# Design review: a nanobody against a GFA family protein

The target, a GFA family protein from Paracoccaceae: MAQGVEGRCLCGAITIEVGIHRAETGACHCARCRRWSGVALNVFTAAPDQVTVTGEVAIYESEIAERAFCPRCGTSLWLQNPGEDYEFMVGIFDGAKDYPLISEIYIDRAFASCRFAGEHTRSTQADYEAKHPHIAEVD

The starting binder, a 117-residue nanobody (VHH): QLQLVESGGGLVQAGGSLRLSCTASGSAHRAGWFRQGPGKEREFVAVIWLRNGNPYYVDSVKGRFTISRDNAKNTLYLQMNSLKSEDTAVYYCAAKAFVSNIYKPYWGKGTRVTVSS

The target site spans Val53 to Glu66, a run of strands and loops rich in glutamate, along with Trp78, Gln80, Pro82, Gly83, Tyr86 and the helical Glu137. Numbering is sequential along each chain and follows no antibody scheme.

All structures and outcomes here come from comparing computed models, and none is measured. Each round edits the working design, the best binder so far. Initially that is the starting nanobody, which cannot be placed confidently on the target.

## Round 1: valine 47 to tyrosine

Judged against the working design, valine 47 to tyrosine diminishes predicted binding. Neither version has a reliable placement, so there are no contacts to explain the difference. Val47 stays.

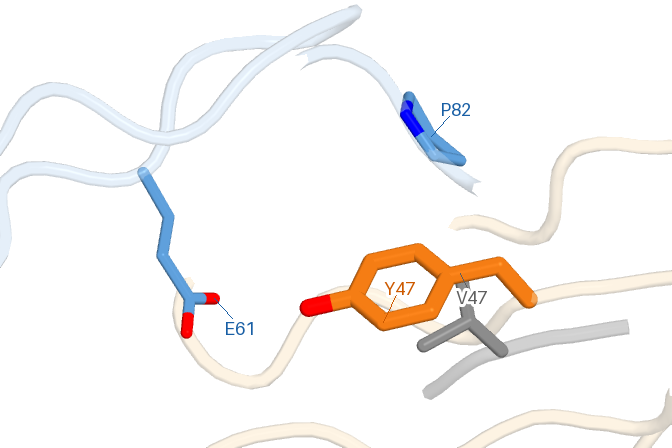
Valine 47 to tyrosine, with the old side chain in gray, the new one in orange and target Glu61 and Pro82 in blue. Each close-up shows one of several predicted models, with close polar atoms joined by dashes; the description keeps to bonds found in a majority of the models.

## Round 2: tyrosine 56 to valine

With tyrosine 56 to valine, the binder outperforms the working design in predicted binding. A confident placement emerges, with Val56 against target Ile64. A compact side chain plausibly fits beside this loop better than an aromatic ring. The edit is carried forward.

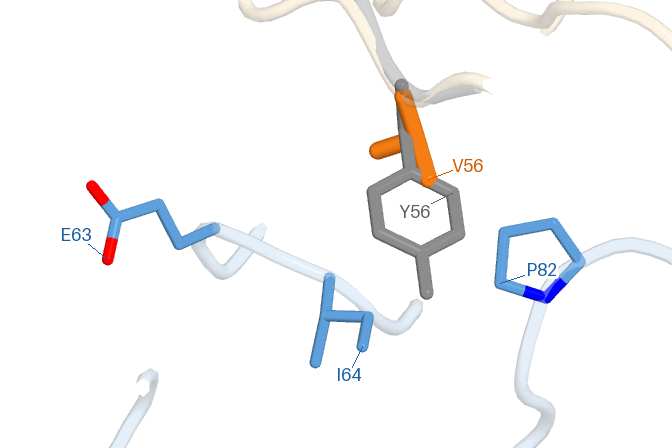
Tyrosine 56 to valine, with target Glu63, Ile64 and Pro82.

## Round 3: asparagine 52 to serine, phenylalanine 98 to leucine

All told, the variant with asparagine 52 to serine and phenylalanine 98 to leucine is predicted to bind more strongly. Asn52 hydrogen-bonds to the backbone of target Glu61, whereas Ser52 bonds to that glutamate through both its backbone and its hydroxyl. Leu98 retains the phenylalanine's contact with target Glu56 but loses Gly55. Neither edit can be credited alone, and both are kept.

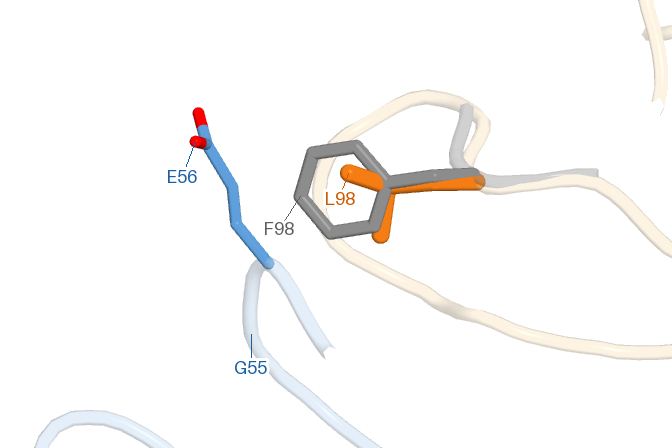
Phenylalanine 98 to leucine, with target Gly55 and Glu56.

## Round 4: arginine 30 to tyrosine, asparagine 101 to glutamine

The variant with arginine 30 to tyrosine and asparagine 101 to glutamine is expected to bind about as tightly as the working design. Arg30's salt bridge to target Glu66 disappears, and Tyr30 only grazes Glu66 and Pro82. Gln101 preserves the backbone hydrogen bond with target Gly55, while binder Ile102 gains packing against target Thr54. Losses and gains may cancel. Neither edit is kept.

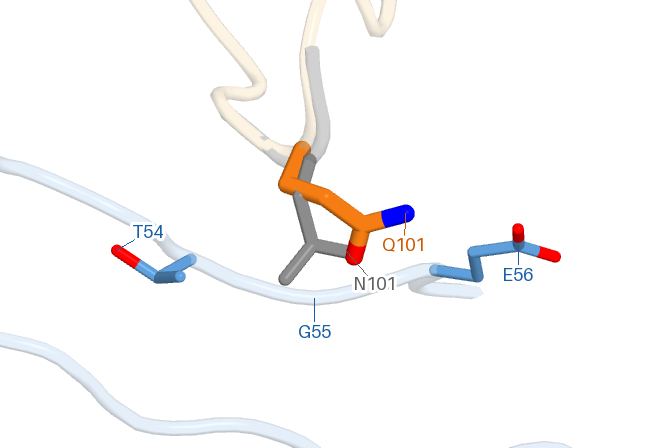
Asparagine 101 to glutamine, with target Thr54, Gly55 and Glu56.

## Round 5: leucine 50 to phenylalanine, isoleucine 102 to leucine

Modelled target engagement falls sharply with leucine 50 to phenylalanine and isoleucine 102 to leucine. Beforehand, the backbone of Leu50 bonds to target Glu61, and Ile102 brushes target Val53 and Thr54. Afterwards, the binder has no dependable placement. Both edits preserve hydrophobicity, so shape may be the problem, at either position or both. The pair is dropped.

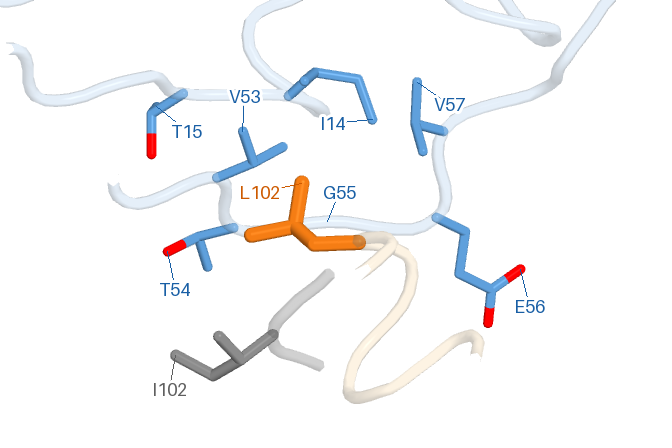
Isoleucine 102 to leucine, overlaid on the working design's pose, with nearby target residues including Val53, Thr54 and Gly55.

## Round 6: arginine 30 to serine

Compared with the working design, arginine 30 to serine improves predicted binding. The salt bridge to target Glu66 goes, and Ser30 makes no lasting contact. Elsewhere, binder Trp49 gains packing against target Pro82, and binder Ile102 against target Thr54. A small residue may let the surrounding interface settle in a way that arginine, and perhaps the earlier tyrosine, does not. Ser30 is carried forward.

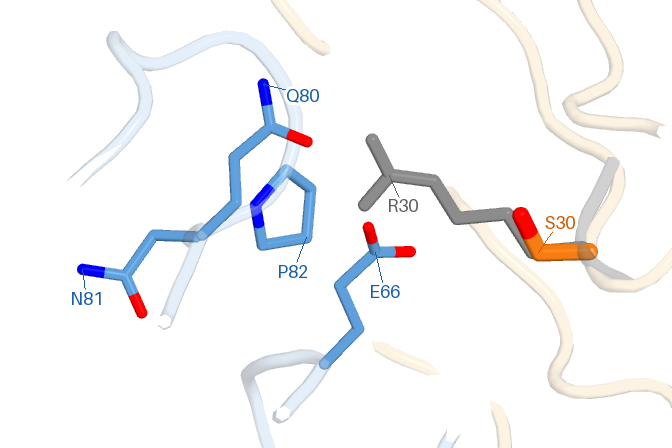
Arginine 30 to serine, with target Glu66, Gln80, Asn81 and Pro82.

## Round 7: asparagine 101 to glycine

With asparagine 101 to glycine, the binder underperforms the working design in predicted binding. The backbone hydrogen bond with target Gly55 survives, but binder Ile102 loses its packing against target Thr54. Glycine's flexibility may loosen this stretch of the binder. Asn101 stays.

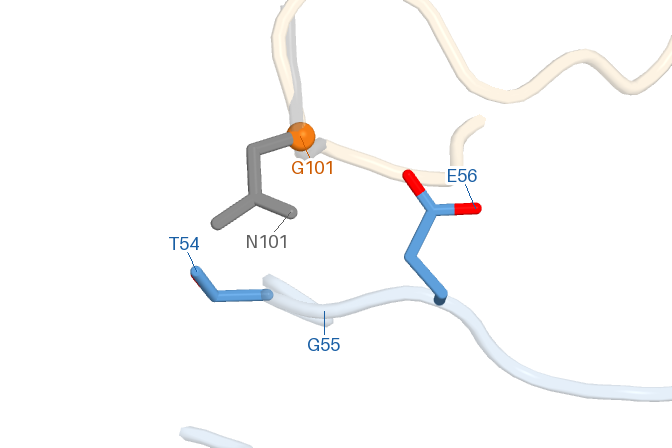
Asparagine 101 to glycine, with target Thr54, Gly55 and Glu56.

## Round 8: tryptophan 49 to phenylalanine, asparagine 101 to glycine

Overall, the variant with tryptophan 49 to phenylalanine and asparagine 101 to glycine is predicted to bind more weakly. Trp49 lies against target Glu61, Ala65, Glu66 and Pro82 and hydrogen-bonds to the backbone of Ser62. Phe49, smaller and lacking the indole NH, keeps only Glu61 and Ala65.

Gly101 holds its backbone bond, but binder Ile102 again loses target Thr54. Since the glycine is unfavorable alone, the phenylalanine's share is uncertain. Neither edit is kept.

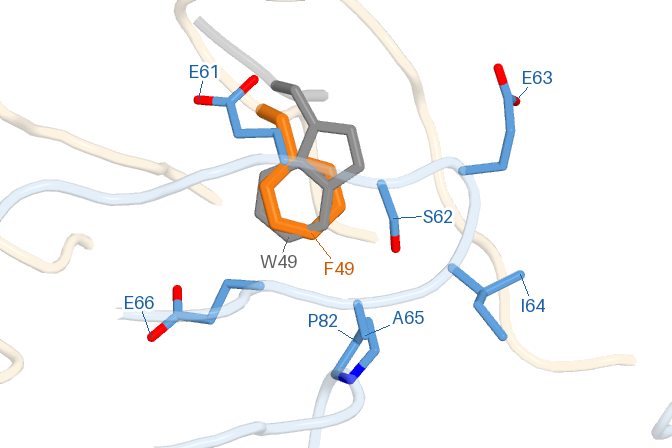
Tryptophan 49 to phenylalanine, with target Glu61 through Glu66 and Pro82.

## Round 9: histidine 29 to glutamine, arginine 51 to lysine

The variant with histidine 29 to glutamine and arginine 51 to lysine has about the same predicted affinity as the working design. Gln29 keeps the contact with target Ile59 and adds a hydrogen bond to Glu61. Lys51 reproduces the arginine's packing and backbone bond to that glutamate. The extra bond brings no evident net benefit, and both edits are set aside.

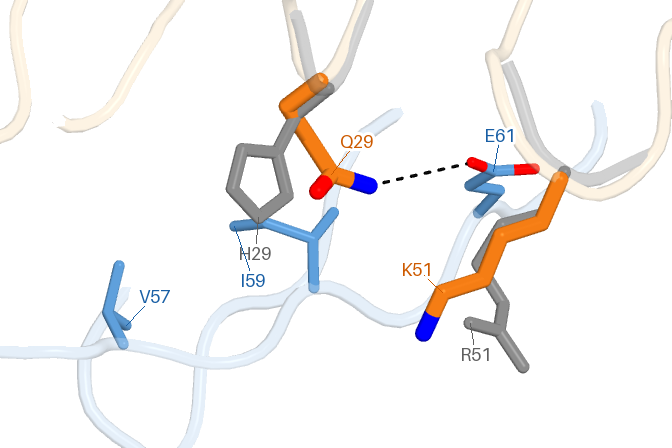
Histidine 29 to glutamine and arginine 51 to lysine, with target Val57, Ile59 and Glu61.

## Round 10: leucine 98 to aspartate

Leucine 98 to aspartate reduces modelled engagement relative to the working design. Asp98 still rests against target Glu56 and adds a hydrogen bond to the backbone of Val57, but binder Trp49 loses target Pro82. A carboxylate beside a glutamate may cost more than the bond returns. Leu98 stays.

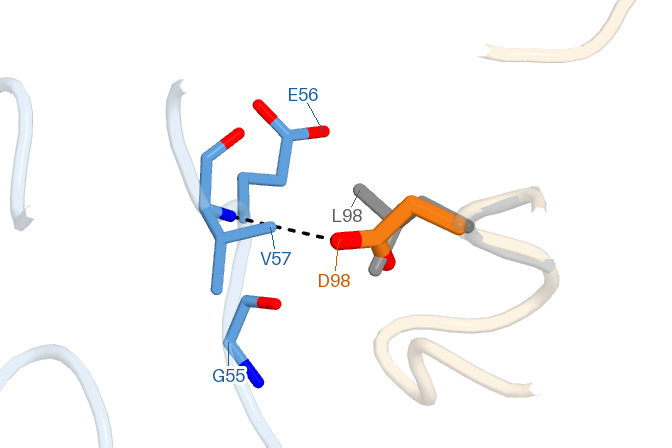
Leucine 98 to aspartate, with target Gly55, Glu56 and Val57.

## Round 11: leucine 98 to arginine

Judged against the working design, leucine 98 to arginine weakens predicted binding. Arg98 keeps the contact with target Glu56 without forming a salt bridge. Binder Lys96 loses a hydrogen bond to target Tyr86, and binder Ile102 loses target Thr54. With both charges disfavored, this position seems to prefer an uncharged side chain. Leucine is retained.

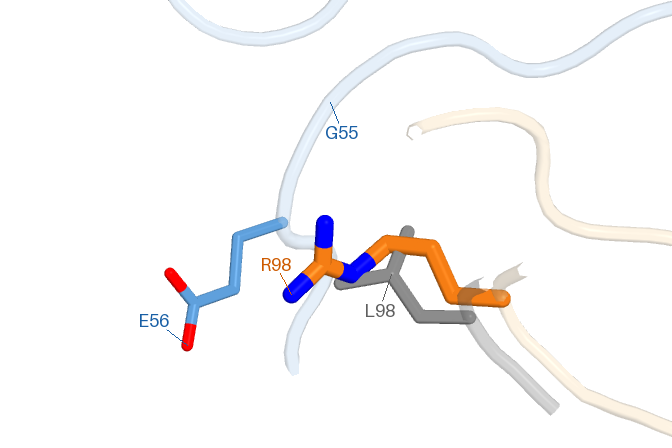
Leucine 98 to arginine, with target Gly55 and Glu56.

## Round 12: valine 56 to asparagine

With valine 56 to asparagine, the binder roughly matches the working design in predicted binding. Val56 by now only skims target Glu63 and Ile64, while Asn56 packs against both and bonds to the Glu63 backbone. Binder Phe34 gains target Pro82 as binder Trp49 loses it, and binder Leu50 loses its backbone bond to target Glu61. The trade appears even, and Val56 stays.

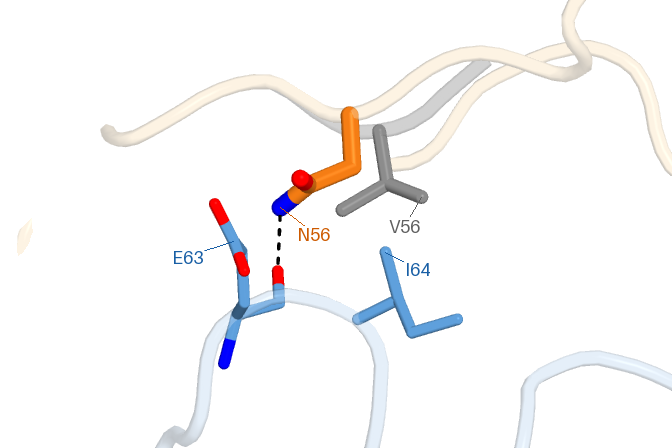
Valine 56 to asparagine, with target Glu63 and Ile64.

## Round 13: proline 55 to threonine

All told, the proline 55 to threonine variant is predicted to bind more strongly. Pro55 has no stable contact, and Thr55 only just reaches target Glu63. Binder Asn54 gains a hydrogen bond to the backbone of target Ser62 as binder Trp49 loses its own. Target Glu61 also loses its bond from binder Leu50 and its packing with binder Arg51.

These contacts alone do not explain the gain, though removing proline may let the loop relax. Thr55 is carried forward.

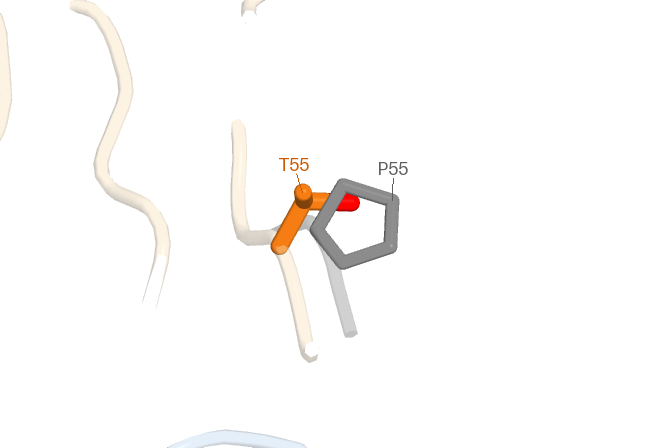
Proline 55 to threonine, with no target residue close enough to be drawn.

## Round 14: arginine 51 to tyrosine, lysine 96 to arginine

The variant with arginine 51 to tyrosine and lysine 96 to arginine is expected to bind far less tightly than the working design. Arg51 lightly touches target Ile59 and Glu61, while Lys96 forms a salt bridge with target Glu66 and a hydrogen bond to Gln80. The variant cannot be placed reliably. Disrupting the lysine's fit is a plausible cause, but the tyrosine cannot be excluded. Both edits are dropped.

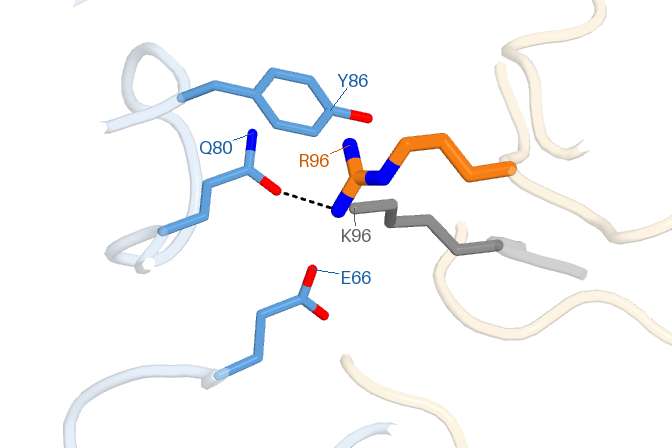
Lysine 96 to arginine, with target Glu66, Gln80 and Tyr86.

## Round 15: tyrosine 103 to tryptophan

Modelled engagement is reduced by tyrosine 103 to tryptophan. Both residues pair backbones with target Val53 and pack against Val53, Val57, Ile59 and Trp78. The contacts leave the loss unexplained, although the larger ring may fit less comfortably. Tyr103 stays.

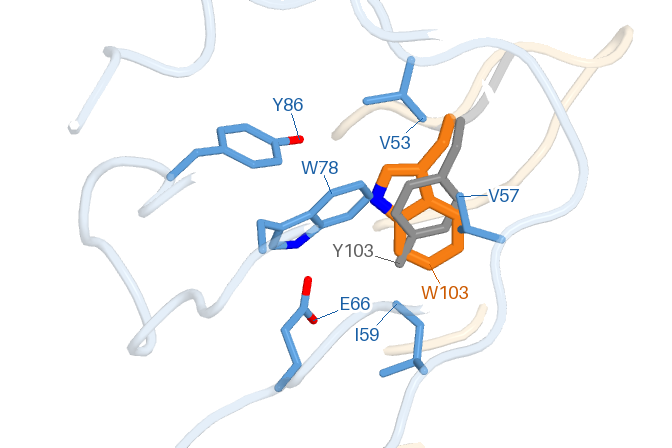
Tyrosine 103 to tryptophan, with target residues including Val53, Val57, Ile59 and Trp78.

## The resulting design

The best design overall comes from round 13: QLQLVESGGGLVQAGGSLRLSCTASGSAHSAGWFRQGPGKEREFVAVIWLRSGNTVYVDSVKGRFTISRDNAKNTLYLQMNSLKSEDTAVYYCAAKALVSNIYKPYWGKGTRVTVSS

It carries arginine 30 to serine, asparagine 52 to serine, proline 55 to threonine, tyrosine 56 to valine and phenylalanine 98 to leucine. Its predicted binding is far better than the starting nanobody's, and its interface is modelled with moderate confidence.

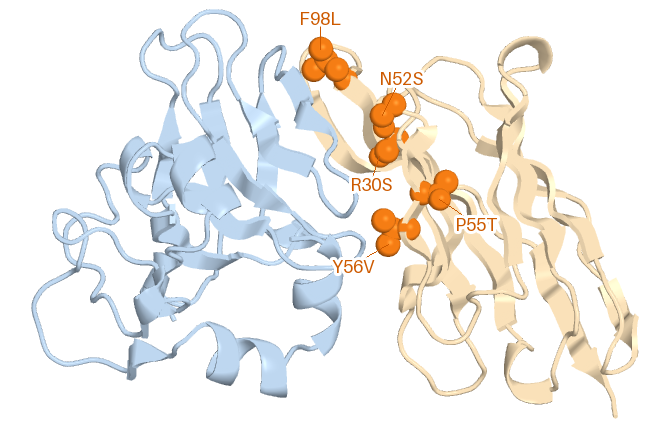
The whole final complex, with the target in pale blue, the binder in pale orange and side chains that differ from the start as orange spheres.

## What this target wants from a binder

The predictions favor a binder that pairs backbones with target Val53 and Gly55, here through Tyr103 and Asn101, with Ile102 against target Thr54. Two binder aromatics supply broad packing: Tyr103 on the target's hydrophobic Val53, Val57, Ile59 and Trp78, and Trp49 across target Glu61, Ala65, Glu66 and Pro82. Binder Phe34, Phe44 and Val47 cover the target's Pro82–Gly83 loop, and binder His29 meets target Ile59.

The favored polar contacts run from binder Lys96 to target Glu66 and Gln80, and from binder Ser52 and Asn54 to the target's Glu61–Ser62 segment. Around them, the models prefer a small residue at binder position 30, threonine over proline at 55, a compact valine or asparagine at 56, and leucine over either charge at 98.

The predictions argue against tyrosine at binder positions 47 and 56, glycine at 101 and tryptophan at 103. The largest losses come from phenylalanine 50 with leucine 102, and tyrosine 51 with arginine 96, none of them tested singly. Although the site is acidic, an additional salt bridge or hydrogen bond does not reliably improve predicted binding, so each is best weighed against the packing it may disturb.